The target is a bacterial calcium-binding protein.

Target sequence: MTKRERDETREERIAMEIIVDAYGAEEQAMGWYYYLEDKLHFPFRARCIQPRSISPLHAGDELILERLAPADECLHDVFALATWHGRVMGFPLAQLEAMAADEETLEAIGDWHYWVERGYGFD

Starting minibinder sequence: GMSRAEVREYLRGLVERYADADEISADPAERRELLERLDAVAESEAGEKVARRAADVLEAHPPAVVIRFLRRMAKRLGR

Folding the sequences together gives this model.
């Protein structure tokens, strides 16, 4: 099992922009939520890279992400909304990779993956 | 309307004005005044999103949390 290597550029952005002045896990989640809401340029196409037992997606499944789930539903994880088989559903952003997205979207989703893979979490 | 830089400086002024958020946390008049000042930010295109988000945060959290949120937002406007 390989731990994600430290990335000083992402660490600086996280510390100085994303969770700066955040007191505790809830404020860190707020920092992440609004950073991601600003930098992820919806809609964009994504692909499942990590199946989850609580998600219907298989690796390689593609969907169009339409927006983030409401902030009050993202206190412990970040979810993006997409239409899946005729229903709007929330999917963990960490299970998804952006496809052909612009540079800001790729940077932001990469920052979130980094945070999760480093095991930082919101608790 | 205010430019992006003007919104940033306005938000920094709010953060300074409410620097001791513990003293304003429970007072309904202080909460109402903060909302009125956020409305001024909302009248600009550059500040509308920040003001809407701050109002949502204030609905669910004490003013101290909102002030720290505004400080983060001001820093994002300056990058």
């Amino acid at each position: 099992m390989t731990k994600r290597e430290r990335d000083e550029t992402r660490e600086e952005r996280i510390a100085m922009e994303i969770i700066v002045d955040a007191y505790g896990a809830e404020e860190q989640a707020m920092g992440w939520y609004y950073y991601l809401e600003d930098k992820l340029h919806f809609p964009f196409r994504a692909r499942c890279i990590q199946p989850r037992s609580i998600s219907p997606l298989h690796a390689g499944d593609e969907l169009i992400l339409e927006r983030l789930a409401p902030a009050d539903e993202c206190l412990h994880d970040v979810f993006a909304l997409a239409t899946w088989h005729g229903r709007v559903m929330g999917f963990p952003l960490a299970q998804l990779e952006a496809m052909a997205a612009d540079e800001e979207t790729l940077e932001a989703i990469g920052d979130w993956h980094y945070w999760v893979e480093r095991g930082y979490g919101f608790d | 309307g205010m430019s992006r830089a003007e919104v940033r400086e306005y938000l920094r002024g709010l953060v300074e004005r409410y620097a001791d958020a513990d003293e304003i946390s429970a007072d309904p008049a202080e909460r109402r005044e903060l909302l009125e000042r956020l409305d001024a930010v909302a009248e600009s295109e550059a500040g509308e999103k920040v003001a809407r988000r701050a109002a949502d945060v204030l609905e669910a959290h004490p003013p101290a949390v909102v002030i720290r949120f505004l400080r983060r937002m001001a820093k994002r406007l300056g990058r």

All structures and outcomes here are computed predictions, not measurements, and real binding may differ.

## Trial 1: E9D + M73Q

E9D + M73Q is expected to enhance affinity over the starting design. Binder position 9, in helix 1, makes no lasting contact with the target as either glutamate or the shorter aspartate. In helix 4, Met73 has no steady partner either, but Gln73 just reaches target Tyr34. A polar amide may suit the edge of that ring, although the two mutations are not tested separately. Both are carried forward.

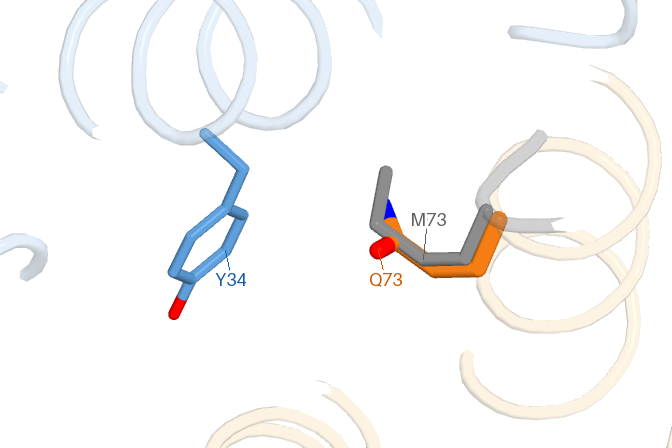
M73Q beside target Tyr34, with the old side chain in gray, the new one in orange and the target in blue. In every panel, a dashed line is a polar contact in that particular model; only those that persist from model to model count as bonds in the text.

## Trial 2: A26S + L58K

With A26S + L58K, predicted affinity falls sharply. Neither the binder's loop residue Ala26 nor its helix 3 residue Leu58 has a steady target contact, yet the variant can no longer be placed reliably on the target. A charged lysine in place of leucine may disturb the binder's own hydrophobic packing, though the serine could also contribute. Both mutations are dropped.

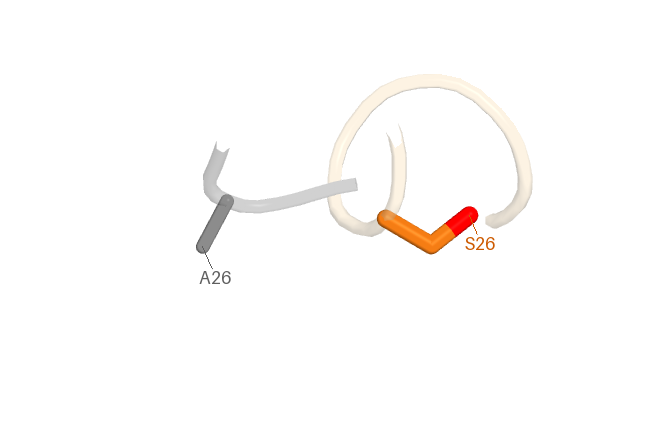
A26S, overlaid on the earlier design's pose, with no target residue near enough to draw.

## Trial 3: E30R

E30R is predicted to be strongly advantageous. Binder position 30, in helix 2, has no lasting target contact before or after. The interface changes elsewhere, as binder Arg76 gains a hydrogen bond to the backbone of target Tyr34. Swapping a negative charge for a positive one may suit this acidic target surface at a distance, or may subtly reposition the helices. The best design so far now carries E9D + E30R + M73Q.

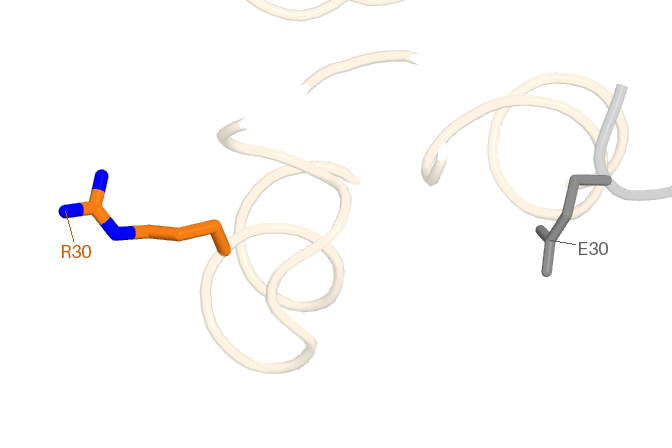
E30R, with the old binder overlaid on the new pose and no target residue near enough to draw.

## Trial 4: A26S + H61Y

A26S + H61Y is expected to reduce affinity greatly. In the best design so far, the binder's loop residue His61 rests against target Glu26 and Met30, while binder Ala26 has no steady partner. The variant has no dependable binding arrangement. Tyrosine may be too large for the histidine's place, but this pair alone cannot show which mutation is responsible. Neither is kept.

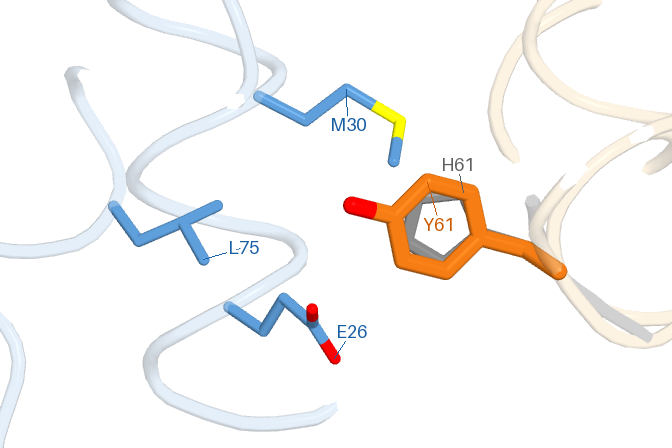
H61Y, overlaid on the earlier pose, with target Glu26, Met30 and Leu75.

## Trial 5: I24P + H61Y

Predicted affinity falls steeply with I24P + H61Y. Beforehand, the binder's loop residue Ile24 only grazes target Asp21, while its His61 lies against target Glu26 and Met30. Afterward, the binder's placement is uncertain. Proline restricts the backbone and tyrosine adds bulk at the interface, so either could matter, though suspicion falls on the tyrosine shared with trial 4. The pair is discarded.

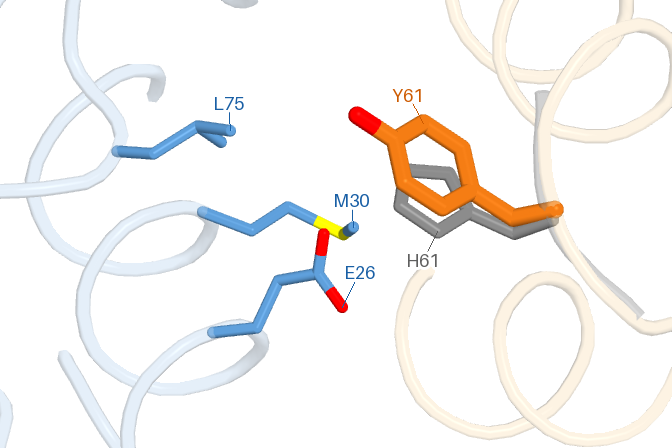
H61Y near target Glu26, Met30 and Leu75, with the variant superimposed on the earlier pose.

## Trial 6: E36R + H61Y

E36R + H61Y is predicted to be severely damaging. Binder Glu36, in helix 2, has no steady target contact to lose, whereas binder His61 meets target Glu26 and Met30. No reliable complex emerges for the variant. If extra positive charge offers any attraction to the acidic target, it is not enough to rescue this combination, which is set aside.

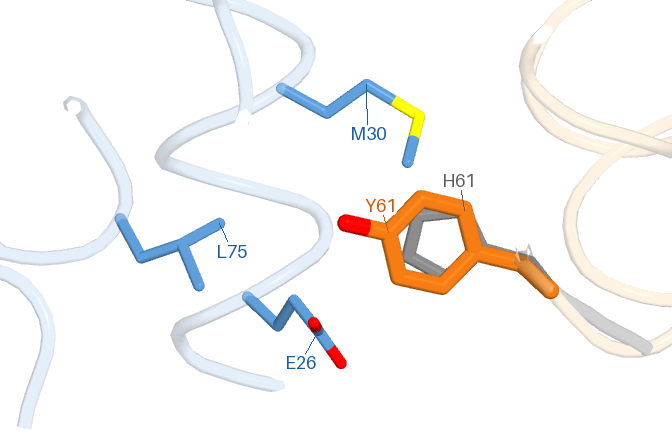
H61Y and target Glu26, Met30 and Leu75, shown in the earlier design's pose.

## Trial 7: A19G + H61Y

A large loss of affinity is expected from A19G + H61Y. Binder Ala19 sits in helix 1 without a lasting target contact, and the binder histidine beside target Glu26 and Met30 is again replaced. The resulting complex is too uncertain for new contacts to be assigned. Glycine could loosen the helix on top of any crowding from tyrosine. Neither mutation is carried forward.

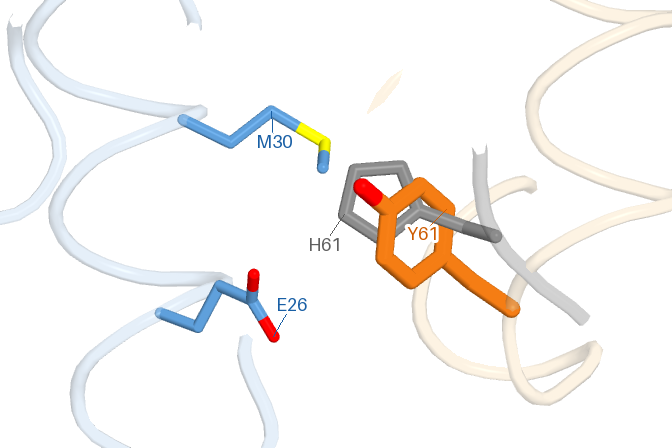
H61Y, superimposed on the earlier pose, beside target Glu26 and Met30.

## Trial 8: S25T + K75L

S25T + K75L makes predicted affinity fall substantially. The binder's loop residue Ser25 has no steady partner, but its helix 4 residue Lys75 lies against target Val20 and forms a salt bridge with target Asp21. The variant finds no well-defined position. Leucine keeps lysine's hydrocarbon character but cannot pair with aspartate, a plausible cause that is not separated from S25T. Both are dropped.

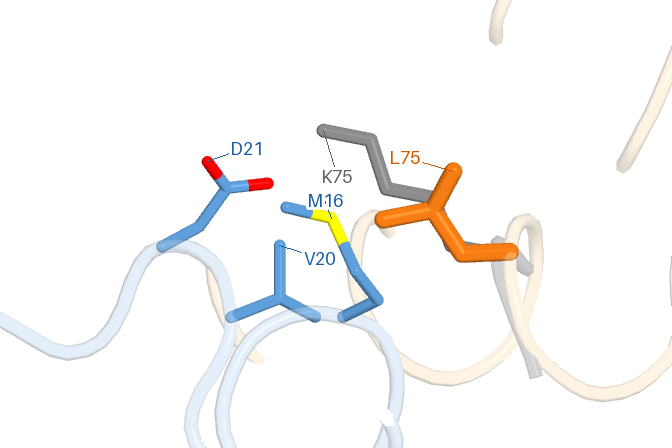
K75L, overlaid on the earlier pose, with target Met16, Val20 and Asp21.

## Trial 9: A19G

A19G alone is expected to reduce affinity markedly. Neither alanine nor glycine at this binder position holds a target contact, but the interface shifts. Binder Arg71 loses its salt bridge to target Asp21, and binder Arg76 loses its hydrogen bond to the target Tyr34 backbone. Binder Arg76 and Arg79 gain salt bridges to target Glu17, apparently without making up the loss. Glycine favors helices less than alanine does, so it may weaken the scaffold supporting these residues. Ala19 stays.

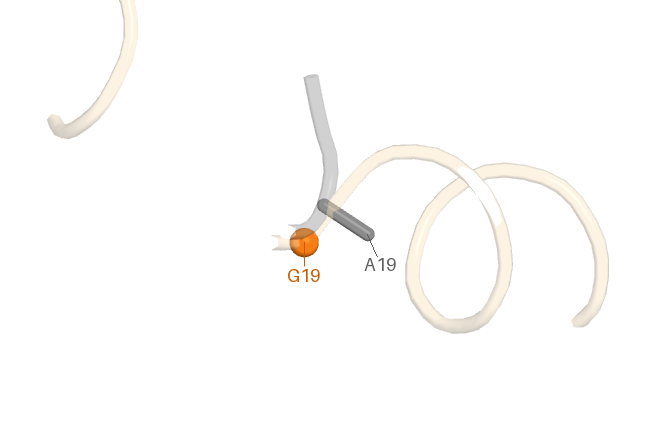
A19G, with no target residue close enough to be shown.

## Trial 10: E36R

E36R alone is predicted to be tolerated, with affinity about unchanged. This binder position in helix 2 has no lasting target contact with either charge. The same charge reversal is favorable at position 30, which suggests that location matters more than simply making the binder more positive. With no clear gain, E36R is not adopted.

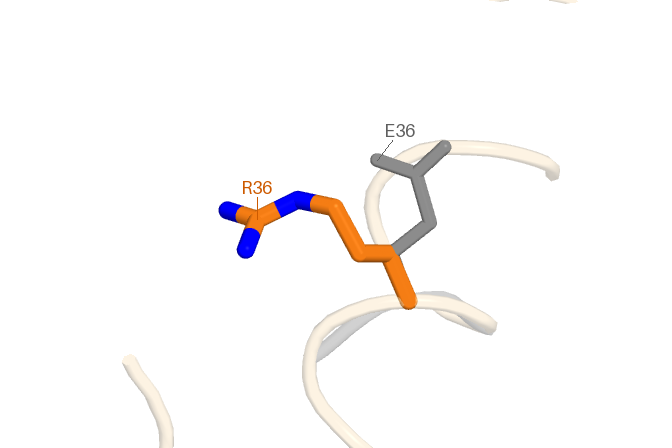
E36R, with no target residue within drawing range.

## Trial 11: H61Y

On its own, H61Y is predicted to be highly damaging. Binder His61 fits against target Glu26 and Met30, whereas Tyr61 leaves the binder without a reliable placement. The longer ring may crowd this patch, or may lack a polar interaction that histidine can offer. This mutation is enough to account for the losses in trials 4 to 7, although A19G is also harmful alone. His61 is retained.

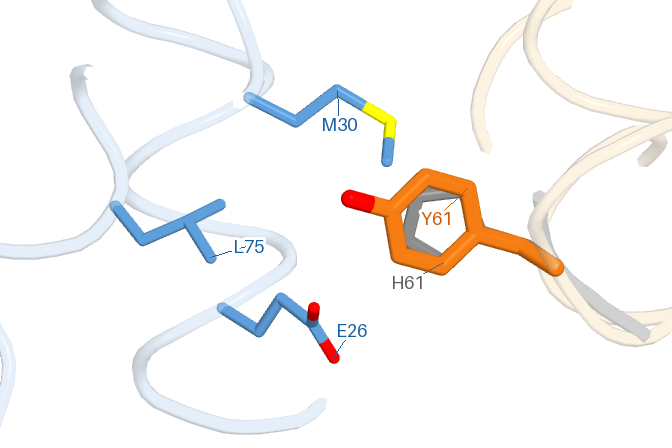
H61Y as a single mutation, overlaid on the earlier pose, with target Glu26, Met30 and Leu75.

## Trial 12: R4K + E59R

With R4K + E59R, predicted affinity falls far below that of the best design so far. Neither binder position, in helices 1 and 3 respectively, holds a target contact before or after. Elsewhere, binder Arg71 loses its salt bridge to target Asp21, and binder Arg76 loses its hydrogen bond to the target Tyr34 backbone and its close fit against target Asp38. Binder Arg79 gains a salt bridge to target Glu17. The shift resembles trial 9, but the contacts do not reveal how these mutations cause it. Neither is kept.

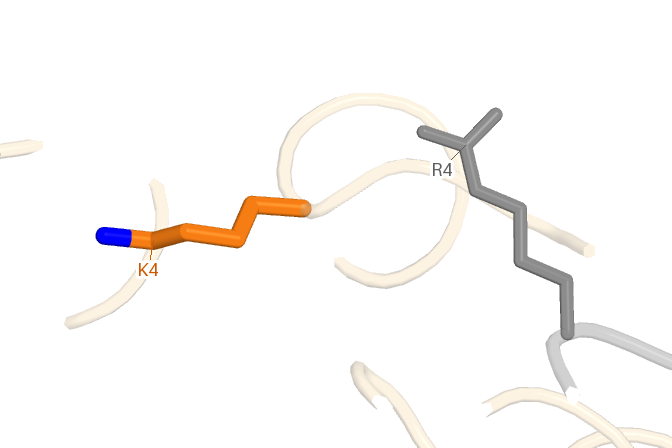
R4K, with the old binder superimposed on the new pose and no target residue close enough to show.

## Trial 13: R68N

R68N is expected to reduce affinity severely. Binder Arg68, in helix 4, lies against target Tyr23 and forms a salt bridge with target Glu27. With asparagine, no dependable complex is predicted. The short, neutral amide probably supplies neither the reach to cover the ring nor the charge to pair with the acid, so Arg68 stays.

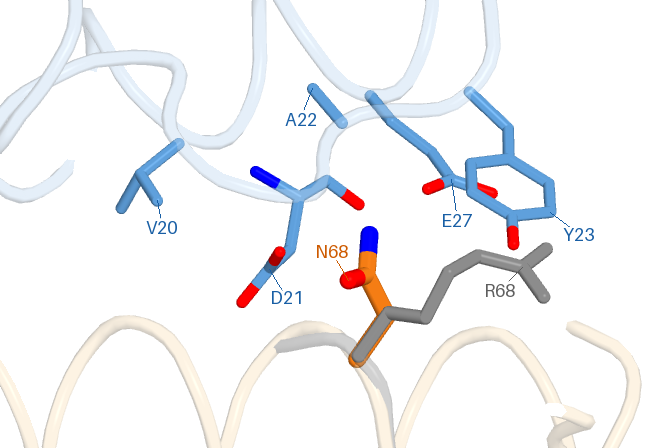
R68N, overlaid on the earlier pose, with target Val20, Asp21, Ala22, Tyr23 and Glu27.

## Trial 14: I24P

Predicted affinity holds roughly level with I24P alone. Binder Ile24 brushes target Asp21, while Pro24 makes a similarly faint contact with target Tyr23. The loop seems able to accept proline's restricted backbone, and neither contact appears to contribute much. This fits H61Y being the cause of the loss in trial 5. The best design so far is unchanged.

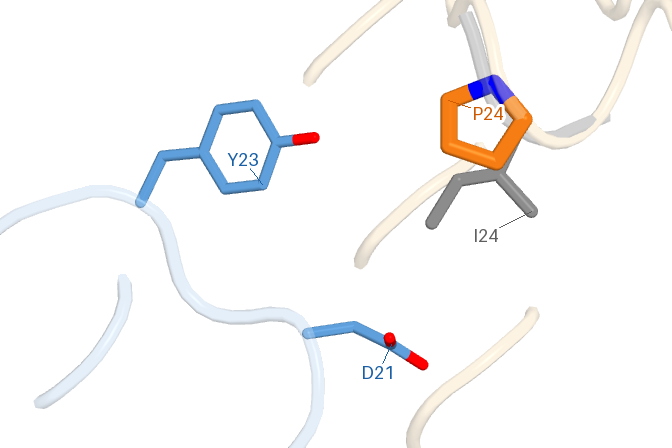
I24P beside target Asp21 and Tyr23.

## Trial 15: R72S

R72S is predicted to be very damaging. From helix 4, binder Arg72 nestles against target Ile19, Val20 and Gly31 and hydrogen-bonds to the backbone of that valine. The serine variant has no settled position on the target. Serine can form hydrogen bonds too, but is probably too short to reach this backbone or fill the space that arginine leaves. The mutation is discarded.

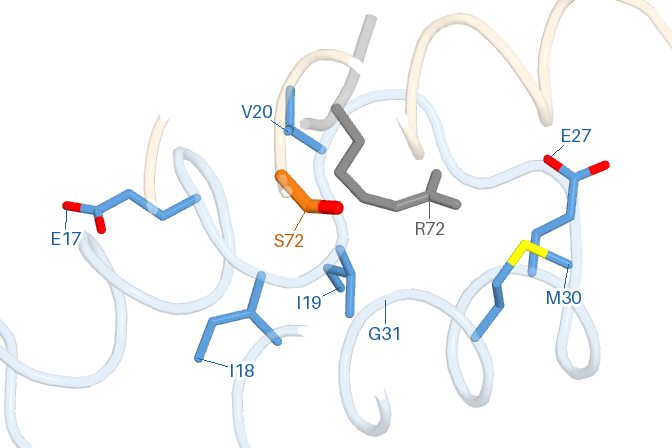
R72S, superimposed on the earlier pose, with target Glu17, Ile18, Ile19, Val20, Glu27, Met30 and Gly31.

## Trial 16: I24P + K75Y

I24P + K75Y brings a steep fall in predicted affinity. Binder Ile24 only skims target Asp21, whereas binder Lys75 forms a salt bridge with it and leans on target Val20. The variant cannot be positioned with any certainty. Since I24P is tolerated alone, K75Y is the likelier cause. Like leucine in trial 8, tyrosine offers nonpolar surface but no positive charge. Neither mutation is adopted.

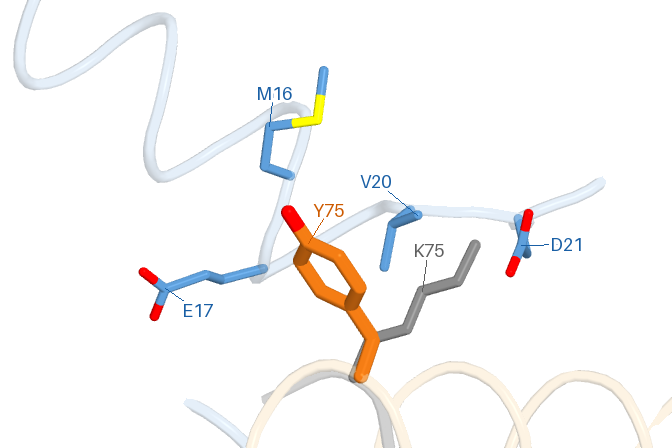
K75Y, overlaid on the earlier pose, with target Met16, Glu17, Val20 and Asp21.

## Trial 17: V65R + K75Y

V65R + K75Y is expected to reduce affinity drastically. Binder Val65, in helix 4, sits against target Glu27 and Met30, and binder Lys75 engages target Val20 and Asp21. No trustworthy arrangement is found after the change. Arginine could in principle pair with the glutamate, but might also crowd a spot suited to compact valine. Because K75Y is already suspect, the effect of V65R itself is unresolved. Both are dropped.

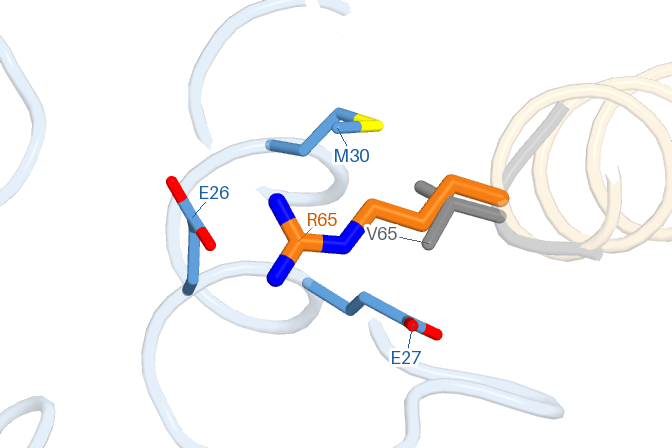
V65R, shown in the earlier design's pose, with target Glu26, Glu27 and Met30.

## Trial 18: R53F

Predicted affinity falls heavily with R53F. Binder Arg53, in helix 3, rests against target Tyr34 and forms salt bridges with target Glu37 and Asp38. The phenylalanine variant has no reliable binding arrangement. Its ring could still meet a tyrosine, but cannot complement the neighboring acids, which probably explains the loss. Arg53 is retained.

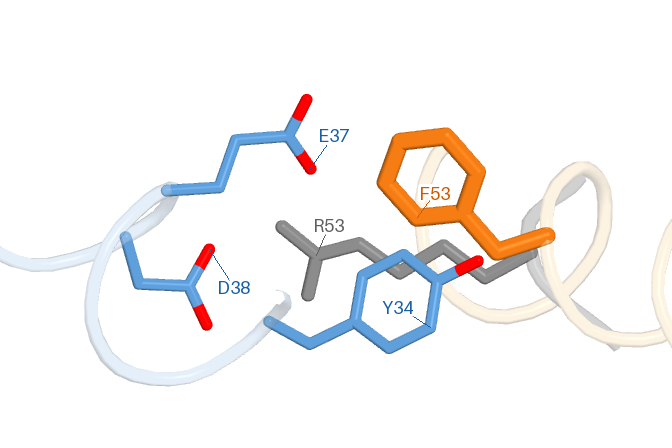
R53F, overlaid on the earlier pose, with target Tyr34, Glu37 and Asp38.

## The resulting design

The best design overall is that of trial 3, E9D + E30R + M73Q, with a confidently modelled interface and a predicted affinity far above that of the start.

Final minibinder sequence: GMSRAEVRDYLRGLVERYADADEISADPARRRELLERLDAVAESEAGEKVARRAADVLEAHPPAVVIRFLRRQAKRLGR

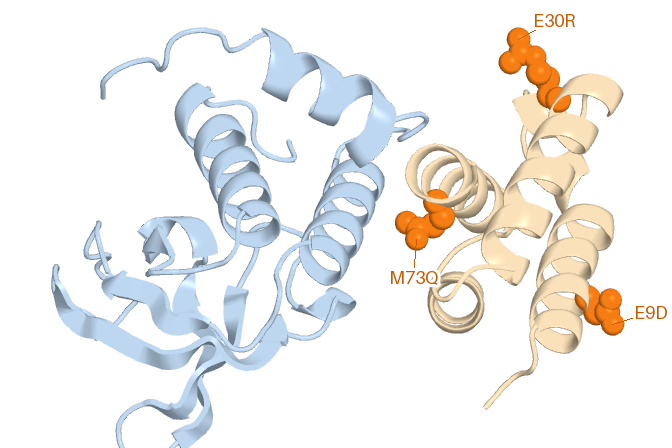
The whole final complex, with the target in pale blue, the binder in pale orange and the side chains changed by E9D + E30R + M73Q as orange spheres.

## What this target wants from a binder

The predictions favor long, positively charged side chains that pair with the target's acids while lying against its nonpolar or aromatic groups. Binder Arg53 does this at target Tyr34, Glu37 and Asp38, and binder Arg68 at target Tyr23 and Glu27. Binder Lys75 plays the same role at target Val20 and Asp21, though it is only tested in paired mutations. Binder Arg72 seems to need its length to reach the target Val20 backbone. Binder Lys49, Arg71 and Arg76 add further salt bridges but are not mutated.

Around target Met30, the modelled interface uses the binder's hydrophobic Val57, Val65 and Phe69 together with His61, where histidine is strongly preferred to tyrosine.

The predictions argue against short or uncharged replacements for the binder's basic interface residues, and against glycine at its helical position 19. Positions without target contacts deserve care too: arginine is favored at binder position 30 but makes little difference at 36. The favored arrangement keeps binder Arg71 on target Asp21 and binder Arg76 on the target Tyr34 backbone, and variants that trade these for salt bridges to target Glu17 are predicted to bind much more weakly.